The target is a histidine phosphatase superfamily (Branch 1) protein from Calidithermus.

Target sequence: MAPRLLLLLWLGSVALGQGLQGPELLGELRKGGYVIYFRHAETDQSQGPLELANKDRIPADYLDCSLQRNLDARGREQALAIGRAFRELGIPVGAVLSSPYCRCRDTAELAFGRSARSDVLLGVGVTEAEMRAKLPEFRRLLSTPPAPGTNTVLVAHLGPLNYLTDRAIELEQGEAAVIRPLGERGYGLVARLEPEGWARLAAR

Starting nanobody, numbered sequentially like the target: DVQLVESGGGLVQPGGSLRLSCAASESIFSSYTMAWYRQGPGEQRELVAVISTSGSAVYADSVKGRFTISRDNAKNMVYLLMSNLRPEDTAVYYCNRYYDGPWGQGTQVTVSS

Predicted complex (target, then binder):
Amino acid sequence: MAPRLLLLLWLGSVALGQGLQGPELLGELRKGGYVIYFRHAETDQSQGPLELANKDRIPADYLDCSLQRNLDARGREQALAIGRAFRELGIPVGAVLSSPYCRCRDTAELAFGRSARSDVLLGVGVTEAEMRAKLPEFRRLLSTPPAPGTNTVLVAHLGPLNYLTDRAIELEQGEAAVIRPLGERGYGLVARLEPEGWARLAAR
Amino acid sequence: DVQLVESGGGLVQPGGSLRLSCAASESIFSSYTMAWYRQGPGEQRELVAVISTSGSAVYADSVKGRFTISRDNAKNMVYLLMSNLRPEDTAVYYCNRYYDGPWGQGTQVTVSS
């Protein structure tokens, strides 16, 4: 009776992770073992109406960036600065997965030099029902330990993490959630960082 | 991976232009963000420009508005168009993958006052 109730509560909620910051967070990230979920960097908001008008015309390969809302100059600089901080601070990166949308792909590429497409990370052009149907696989991505000695990077939209957590985590553009994967036990939130926060991790 | 070859450098007067080229093997180039770096005498290598696979670019402040990075994914080529050159742009120029990769010999750019 009690063990089943505890398991249901544990499996049905975001595990309360240990909050980490500053040099302690940096020390953990250097060891690897975290999943880092980024919302894409800053975009040109004036392109929002253009993308909405084109949403049914975006080809399945997502290669035509002219039909999409793209990173602006500040967003491109944010991505570059994040990547520089990771390199300078020695934070190891293994897999880099992104939504196929240009703003996500470009954030991943400008920050980390590469990306691999993952459609589970789509958060635009889908209904709420379609989003919720993807949540089990998305939860699995957050719950899966990275390759030893590395961190997994995910670059996506507001939607996937927002829907998975019932709006408990709503990232701004360029922000990241640092997540401890717990396998079948789920995952826990460890930290939330603004784009500029990476460079400041060694300070305290 | 074997080859990353920069070319197009030379001696040019202040205010002049040059176009640098970088031929890279498919294993270095394909699916990677590419960059141009430069290194002046006694200086550390510094980033000049970065370009994603979709053509999204970022520039160092010292070259914004004067330099243009571009890429031809079909040919595995990266280019740097340098305009309004200044003596302080004198350096050996290198292309590479943005995050890591092997270094080529570079191409010398000399802007003579």
């Amino acid at each position: 009776m009690a063990p089943r109730l505890l398991l249901l509560l544990w499996l049905g909620s975001v595990a309360l992770g240990q909050g980490l910051q500053g040099p302690e967070l940096l020390g953990e990230l250097r060891k690897g073992g975290y999943v880092i979920y980024f919302r894409h960097a800053e975009t040109d908001q004036s392109q929002g109406p253009l993308e909405l008008a084109n949403k049914d015309r975006i080809p399945a390969d997502y290669l035509d960036c002219s039909l999409q809302r793209n990173l602006d100059a500040r967003g491109r600089e944010q991505a570059l600065a994040i990547g520089r901080a990771f390199r300078e601070l020695g934070i190891p990166v293994g897999a880099v997965l992104s939504s196929p949308y240009c703003r996500c792909r470009d954030t991943a590429e400008l920050a980390f030099g590469r990306s691999a497409r993952s459609d589970v990370l789509l958060g635009v052009g889908v209904t709420e029902a379609e989003m919720r149907a993807k949540l089990p696989e998305f939860r699995r991505l957050l719950s899966t330990p990275p390759a030893p000695g590395t961190n997994t990077v995910l670059v996506a939209h507001l939607g996937p993490l927002n829907y998975l957590t019932d709006r408990a985590i709503e990232l701004e553009q360029g922000e990241a959630a640092v997540i401890r994967p717990l396998g079948e036990r789920g995952y826990g939130l460890v930290a939330r960082l603004e784009p500029e926060g990476w460079a400041r991790l060694a300070a305290r | 991976d074997v080859q990353l070859v920069e070319s197009g450098g030379g001696l040019v007067q202040p205010g002049g232009s040059l176009r640098l080229s970088c031929a890279a093997s498919e294993s270095i180039f394909s699916s990677y963000t590419m960059a141009w770096y430069r290194q002046g005498p006694g200086e550390q290598r510094e980033l000049v420009a970065v370009i994603s696979t979709s053509g999204s670019a970022v520039y160092a402040d010292s070259v914004k508005g004067r330099f243009t990075i571009s890429r031809d994914n079909a040919k595995n080529m990266v280019y740097l168009l340098m305009s309004n050159l200044r003596p302080e742009d004198t350096a050996v120029y290198y292309c590479n993958r943005y995050y890591d990769g092997p270094w080529g010999q570079g191409t010398q750019v000399t802007v003579s006052s």

Every structure and binding effect described here is a computational prediction, not a measurement.

## Mutant 1: positions 52 and 57

The first mutant changes the binder's Ser52 to Asn and Ala57 to Trp, both in CDR2. The starting design has no reliable placement on the target, so neither residue has known contacts. When you put these mutations in, predicted affinity falls. The mutant has no reliable placement either, so contacts can't explain why.

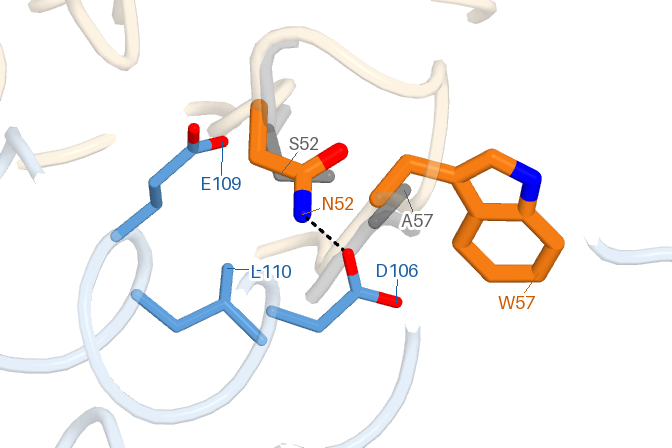
Ser52 to Asn and Ala57 to Trp, with old side chains in gray, new ones in orange and target Asp106, Glu109 and Leu110 in blue. Only one of the repeated predictions is pictured each time, with dashes for its possible hydrogen bonds; some don't hold up in repeat predictions, and the text doesn't count them.

## Mutant 2: position 33

The starting design remains the incumbent, the best so far. In its CDR1 we change Thr33 to Leu, again without known contacts. This sequence is predicted to bind more loosely. Leucine is larger and greasier, but the docking is too uncertain to say what it meets.

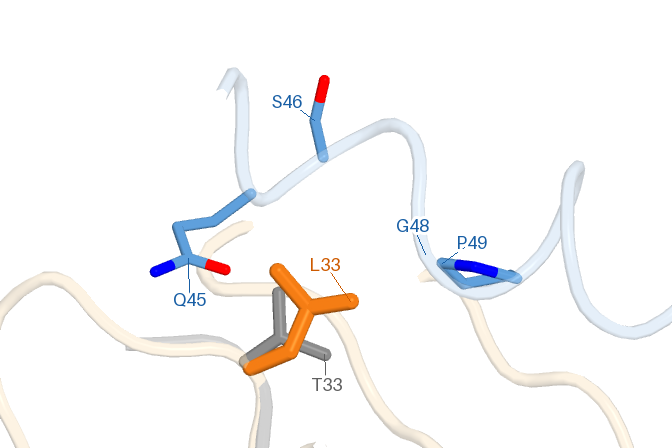
Thr33 to Leu near target Gln45, Ser46 and Pro49, with the old binder laid onto the new pose.

## Mutant 3: position 31

Also in CDR1, we change Ser31 to Phe, replacing a small polar residue that has no established partner. As a variant of the incumbent, this is a weaker predicted binder. The aromatic ring brings no dependable fit.

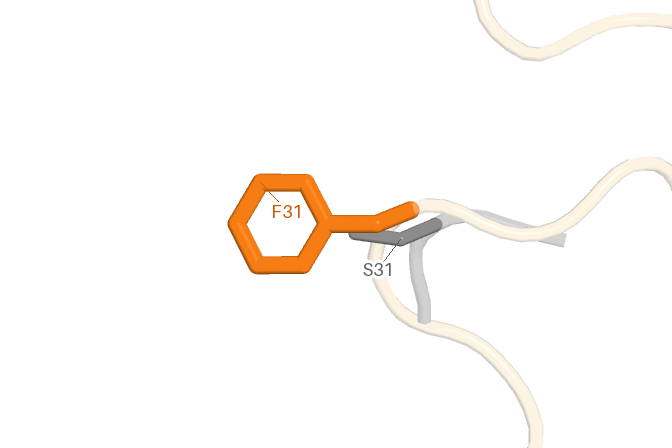
Ser31 to Phe, with no target residue close enough to draw.

## Mutant 4: positions 32 and 33

Next come Tyr32 to Asp and Thr33 to Phe, CDR1 neighbors whose contacts are still unknown. I'd call the pair a loser for predicted binding. One position trades a ring for a charge and the other gains a ring, but with the complex unresolved, neither can be singled out.

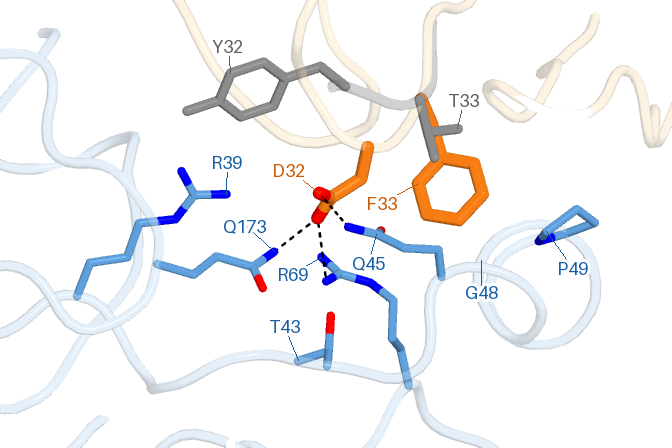
Tyr32 to Asp and Thr33 to Phe near target Arg39, Gln45 and Arg69, with the old binder laid onto the new pose.

## Mutant 5: positions 31 and 57

This mutant combines Ser31 to Asn in CDR1 with Ala57 to Glu in CDR2, neither with an established contact. The binder's modelled hold on the target is weaker. There is still no trustworthy interface to interpret, and we keep the starting design.

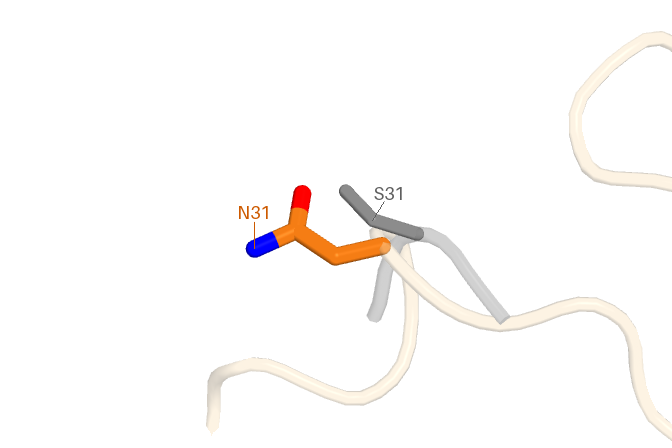
Ser31 to Asn, with no target residue close enough to draw.

## Mutant 6: position 31

Now we change Ser31 to Gly, removing a side chain with no known partner. When you put this mutation in, predicted affinity rises, and the mutant becomes the incumbent.

The binder now has a credible position, with Gly31 grazing the target's loop at Gly113 and Arg114. Such light contact hardly explains the gain. Glycine can adopt backbone angles that serine, phenylalanine and asparagine find costly, so it may let CDR1 settle against this loop.

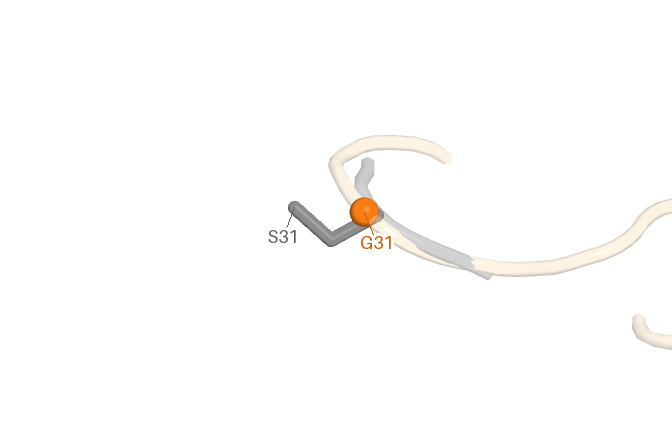
Ser31 to Gly, with no target residue close enough to draw.

## Mutant 7: positions 56 and 58

In CDR2 we change Ser56 to His and Val58 to Asp. Ser56 brushes the target's Arg76, Asp106 and Leu110, while Val58 rests against Arg76 and Leu80. The new sequence is predicted to bind far more loosely.

The docking becomes unreliable again. Aspartate might seem a good partner for an arginine, but it would also put a charge against greasy Leu80. That could be the cost, as could the bulk of histidine.

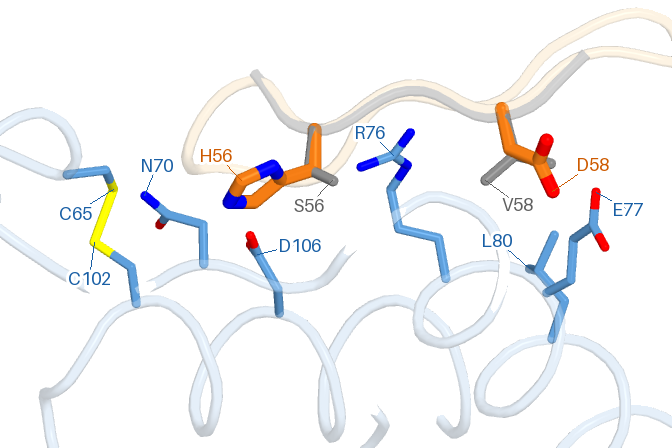
Ser56 to His and Val58 to Asp, laid onto the earlier design's pose near target Arg76, Leu80 and Asp106.

## Mutant 8: position 98

In CDR3 we change Tyr98 to Phe, at a ring that leans on the target's helical Leu80. As a variant of the incumbent, this is a stronger predicted binder, and we carry it forward.

Phe98 keeps the Leu80 contact. Only a hydroxyl has gone, which suggests that this nonpolar spot suits a plain ring: a hydroxyl is costly to shield from water unless it finds a partner.

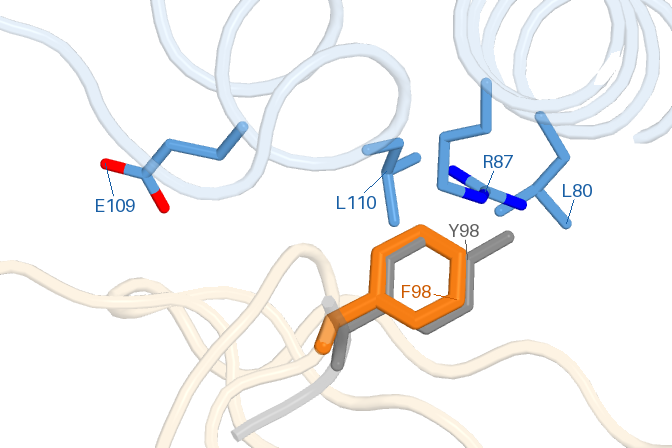
Tyr98 to Phe near target Leu80, Arg87, Glu109 and Leu110.

## Mutant 9: positions 33 and 56

Here the mutations are Thr33 to Val and Ser56 to Gly. Thr33 hydrogen bonds to the backbone of target Glu109 and lies against Gly113, sharing a backbone-to-backbone hydrogen bond with it. Ser56 has only its light contacts with Arg76, Asp106 and Leu110. I'd call this pair a heavy loser for predicted binding.

No dependable placement survives. Valine keeps threonine's bulk without its hydroxyl, plausibly a bad trade so near the target's backbone, though Gly56 may also unsettle CDR2.

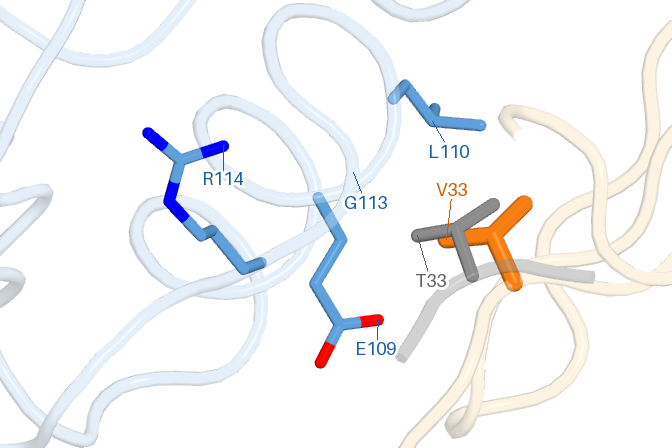
Thr33 to Val near target Glu109, Leu110, Gly113 and Arg114.

## Mutant 10: positions 32 and 53

We change Tyr32 to Asn and Thr53 to Ser. Tyr32 lies against the target's Arg114. Thr53, in CDR2, presses on Glu109 and hydrogen bonds to it through both backbone and side chain. In this variant, the binder's computed hold is much weaker.

The complex loses its definition. Serine keeps the hydroxyl but lacks the methyl that may help orient it toward Glu109, and asparagine offers Arg114 less surface. Either could matter.

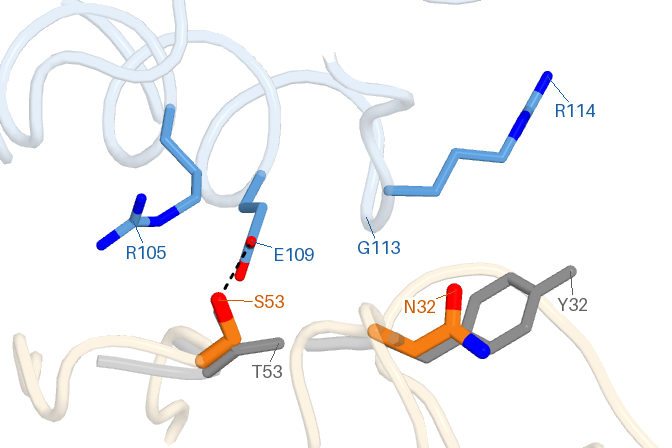
Tyr32 to Asn and Thr53 to Ser near target Arg105, Glu109 and Arg114.

## Mutant 11: positions 32 and 33

This time we try Tyr32 to His and Thr33 to Ile, altering the ring against target Arg114 and the threonine bonded to Glu109 and Gly113. When you put both in, predicted affinity falls sharply.

The new contacts can't be trusted. Still, Leu, Phe, Val and Ile at binder position 33 have all appeared in losing mutants, hinting that there is little room for greasy bulk, although only Leu was tried alone.

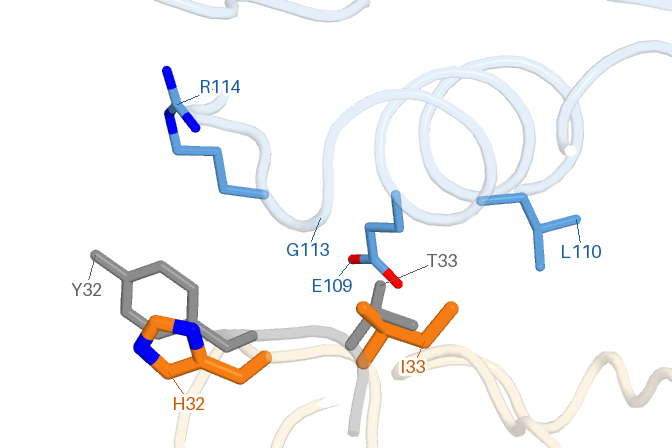
Tyr32 to His and Thr33 to Ile near target Glu109, Gly113 and Arg114.

## Mutant 12: positions 98 and 99

In CDR3 we change Phe98 to Ile and Tyr99 to Ser. Phe98 meets the target's Leu80, and Tyr99 covers the helical residues Arg87, Ala111 and Phe112. This sequence is predicted to bind far more loosely.

The binder no longer docks convincingly. Removing both rings probably strips away too much of the surface that covers these helices.

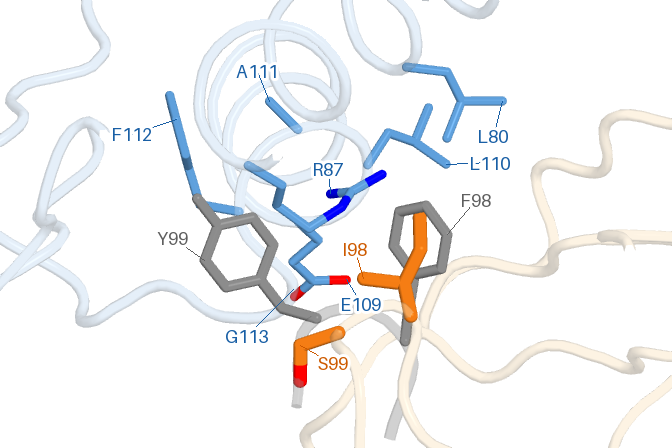
Phe98 to Ile and Tyr99 to Ser near target Leu80, Arg87, Ala111 and Phe112.

## Mutant 13: positions 56 and 98

Next are Ser56 to Thr, at the light contact with target Arg76, Asp106 and Leu110, and Phe98 to Ser, at the contact with Leu80. As a variant of the incumbent, this is a much weaker predicted binder.

Thr56 actually sits more snugly against Arg76 and Asp106, and hydrogen bonds to the latter. Ser98, however, leaves Leu80 and only skims Gly113. The lost hydrophobic contact likely outweighs the new bond.

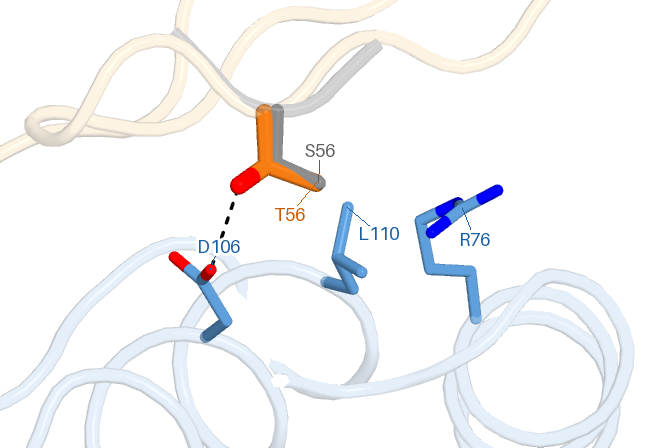
Ser56 to Thr near target Arg76, Asp106 and Leu110.

## Mutant 14: positions 33 and 99

We change Thr33 to Ala and Tyr99 to Trp. Thr33 bonds to the target's backbone at Glu109 and Gly113, and Tyr99 rests on Arg87, Ala111 and Phe112. I'd call this pair a big winner for predicted binding, and it becomes the incumbent.

Ala33 gives up the hydrogen bond to Glu109, but nestles against Glu109 and Gly113 and keeps the backbone bond to Gly113. Trp99 retains tyrosine's partners and reaches Gly83, while the binder's Val50 now meets target Leu110. A smaller residue may allow a closer approach as the larger ring covers more helix, but the credit can't be divided.

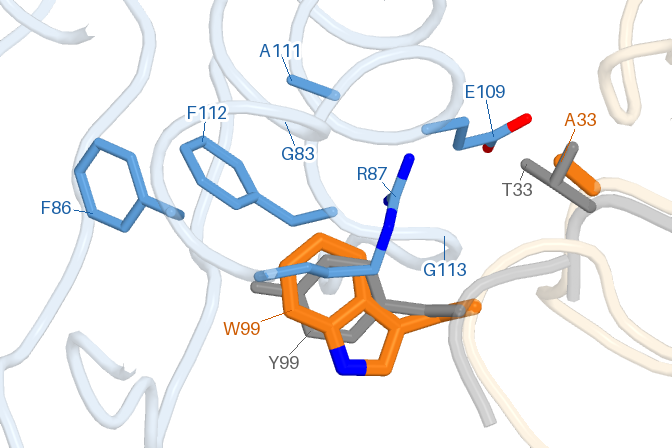
Thr33 to Ala and Tyr99 to Trp near target Gly83, Arg87, Glu109, Phe112 and Gly113.

## Mutant 15: positions 32 and 99

Now we try Tyr32 to Asn and Trp99 to Leu. Tyr32 lies against target Arg114, and Trp99 spans Gly83, Arg87, Ala111 and Phe112. The binder's modelled hold is about unchanged, so the incumbent stays.

Asn32 only brushes Gly113 and Arg114. Leu99 keeps Arg87 and Phe112, and the binder's Ser54 picks up target Cys102. Apparently neither ring is essential in this background. Tolerance of Asn32 also casts suspicion on Thr53 to Ser in mutant 10, though that had a different parent.

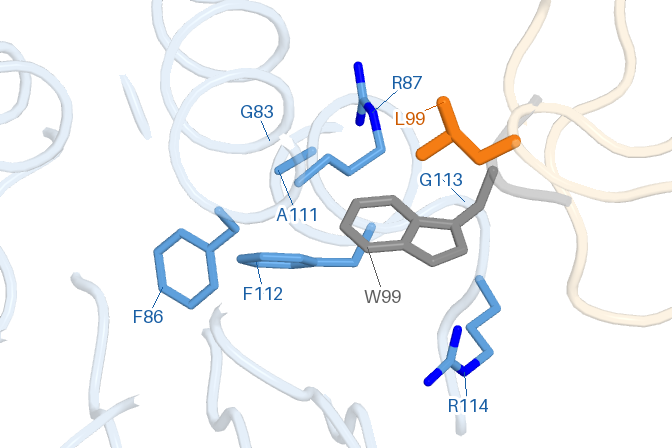
Trp99 to Leu near target Gly83, Arg87, Ala111 and Phe112.

## Mutant 16: positions 31 and 52

The mutations here are Gly31 to Glu and Ser52 to Ile. Gly31 grazes the target's Glu109 and its loop from Gly113 to Ser115, while Ser52 hydrogen bonds to Asp106. When you put these in, predicted affinity drops steeply.

Glu31 still only skims the loop. Ile52 touches Asp106, Glu109 and Leu110, but its side chain cannot hydrogen bond. The binder's Ser54 also loses its bond to Asp106, and Val50 leaves Leu110. Stranding that aspartate is a plausible cause, though losing glycine may hurt too.

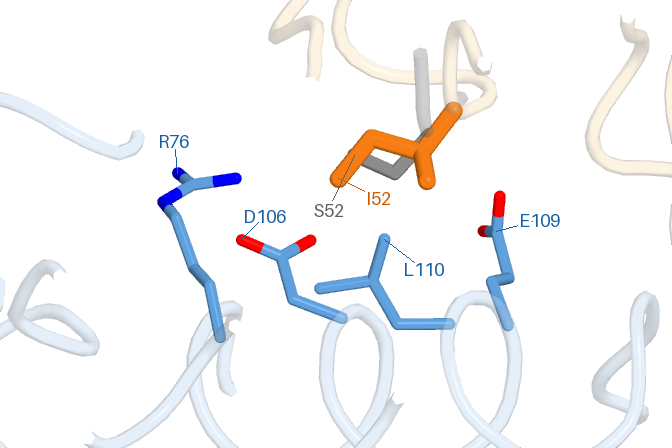
Ser52 to Ile near target Arg76, Asp106, Glu109 and Leu110.

## Mutant 17: positions 52 and 100

We change Ser52 to Thr and Asp100 to Tyr. Ser52 hydrogen bonds to target Asp106, while Asp100, in CDR3, has no lasting contact. This sequence is predicted to bind more tightly, and both mutations are kept.

Thr52 preserves the hydrogen bond and also fits against Asp106, Glu109 and Leu110. Tyr100 lies along Gly113 and Arg114, hydrogen bonding to Arg114 and the backbone of Phe112. Elsewhere, the binder's Ser54 meets Cys102, and Trp99 adds contact with Arg84 and a bond to the backbone of Leu110. Both mutations look useful, but neither was tried alone.

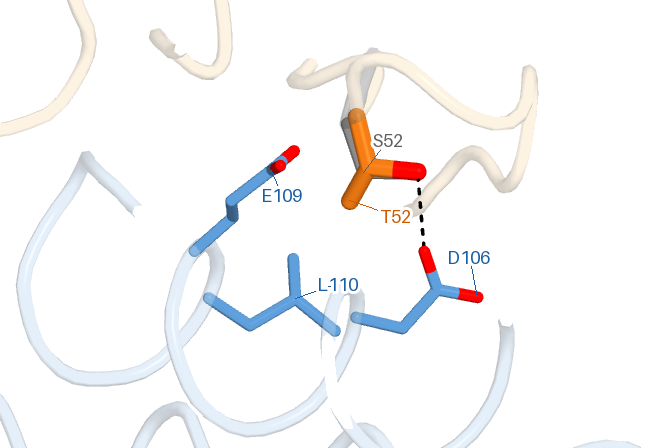
Ser52 to Thr near target Asp106, Glu109 and Leu110.

## What the target wants

Mutant 17 is the best design overall, with a confidently modelled interface and far better predicted binding than the start. It carries Ser31 to Gly, Thr33 to Ala, Ser52 to Thr, Tyr98 to Phe, Tyr99 to Trp and Asp100 to Tyr.

Final sequence: DVQLVESGGGLVQPGGSLRLSCAASESIFSGYAMAWYRQGPGEQRELVAVITTSGSAVYADSVKGRFTISRDNAKNMVYLLMSNLRPEDTAVYYCNRFWYGPWGQGTQVTVSS

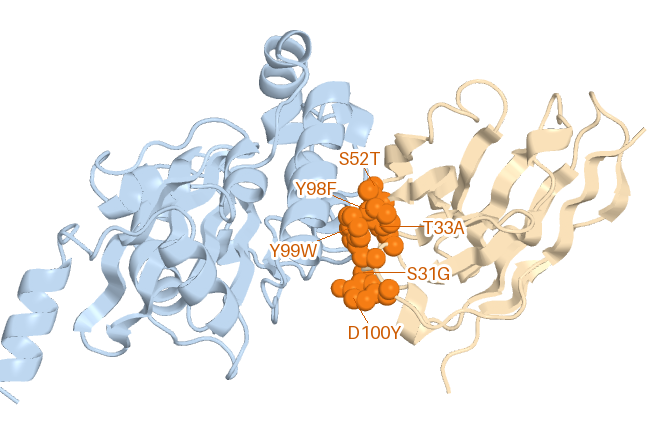
The final complex, with the target pale blue, the binder pale orange and side chains that differ from the start as orange spheres.

The predictions favor small residues in CDR1, where Gly31 and Ala33 make backbone hydrogen bonds to the target's Ser115 and Gly113. In CDR2 they favor compact hydroxyl side chains facing the target's acids: Thr52 and Ser54 at Asp106, and Thr53 at Glu109.

The target's Leu80 and Leu110 appear to want nonpolar cover, supplied by the binder's Val50, Val58 and Phe98. Binder position 99 suits a sizeable hydrophobic residue against target Arg87 and Phe112, with Trp kept and Leu tolerated, while Tyr100 extends the interface to Arg114.

The predictions disfavor larger residues at binder position 31, greasy bulk at 33, loss of the hydroxyl at 52, a charge at 58, and serine at 53, 98 or 99. Most of these warnings come from paired mutations, so they are leads rather than rules.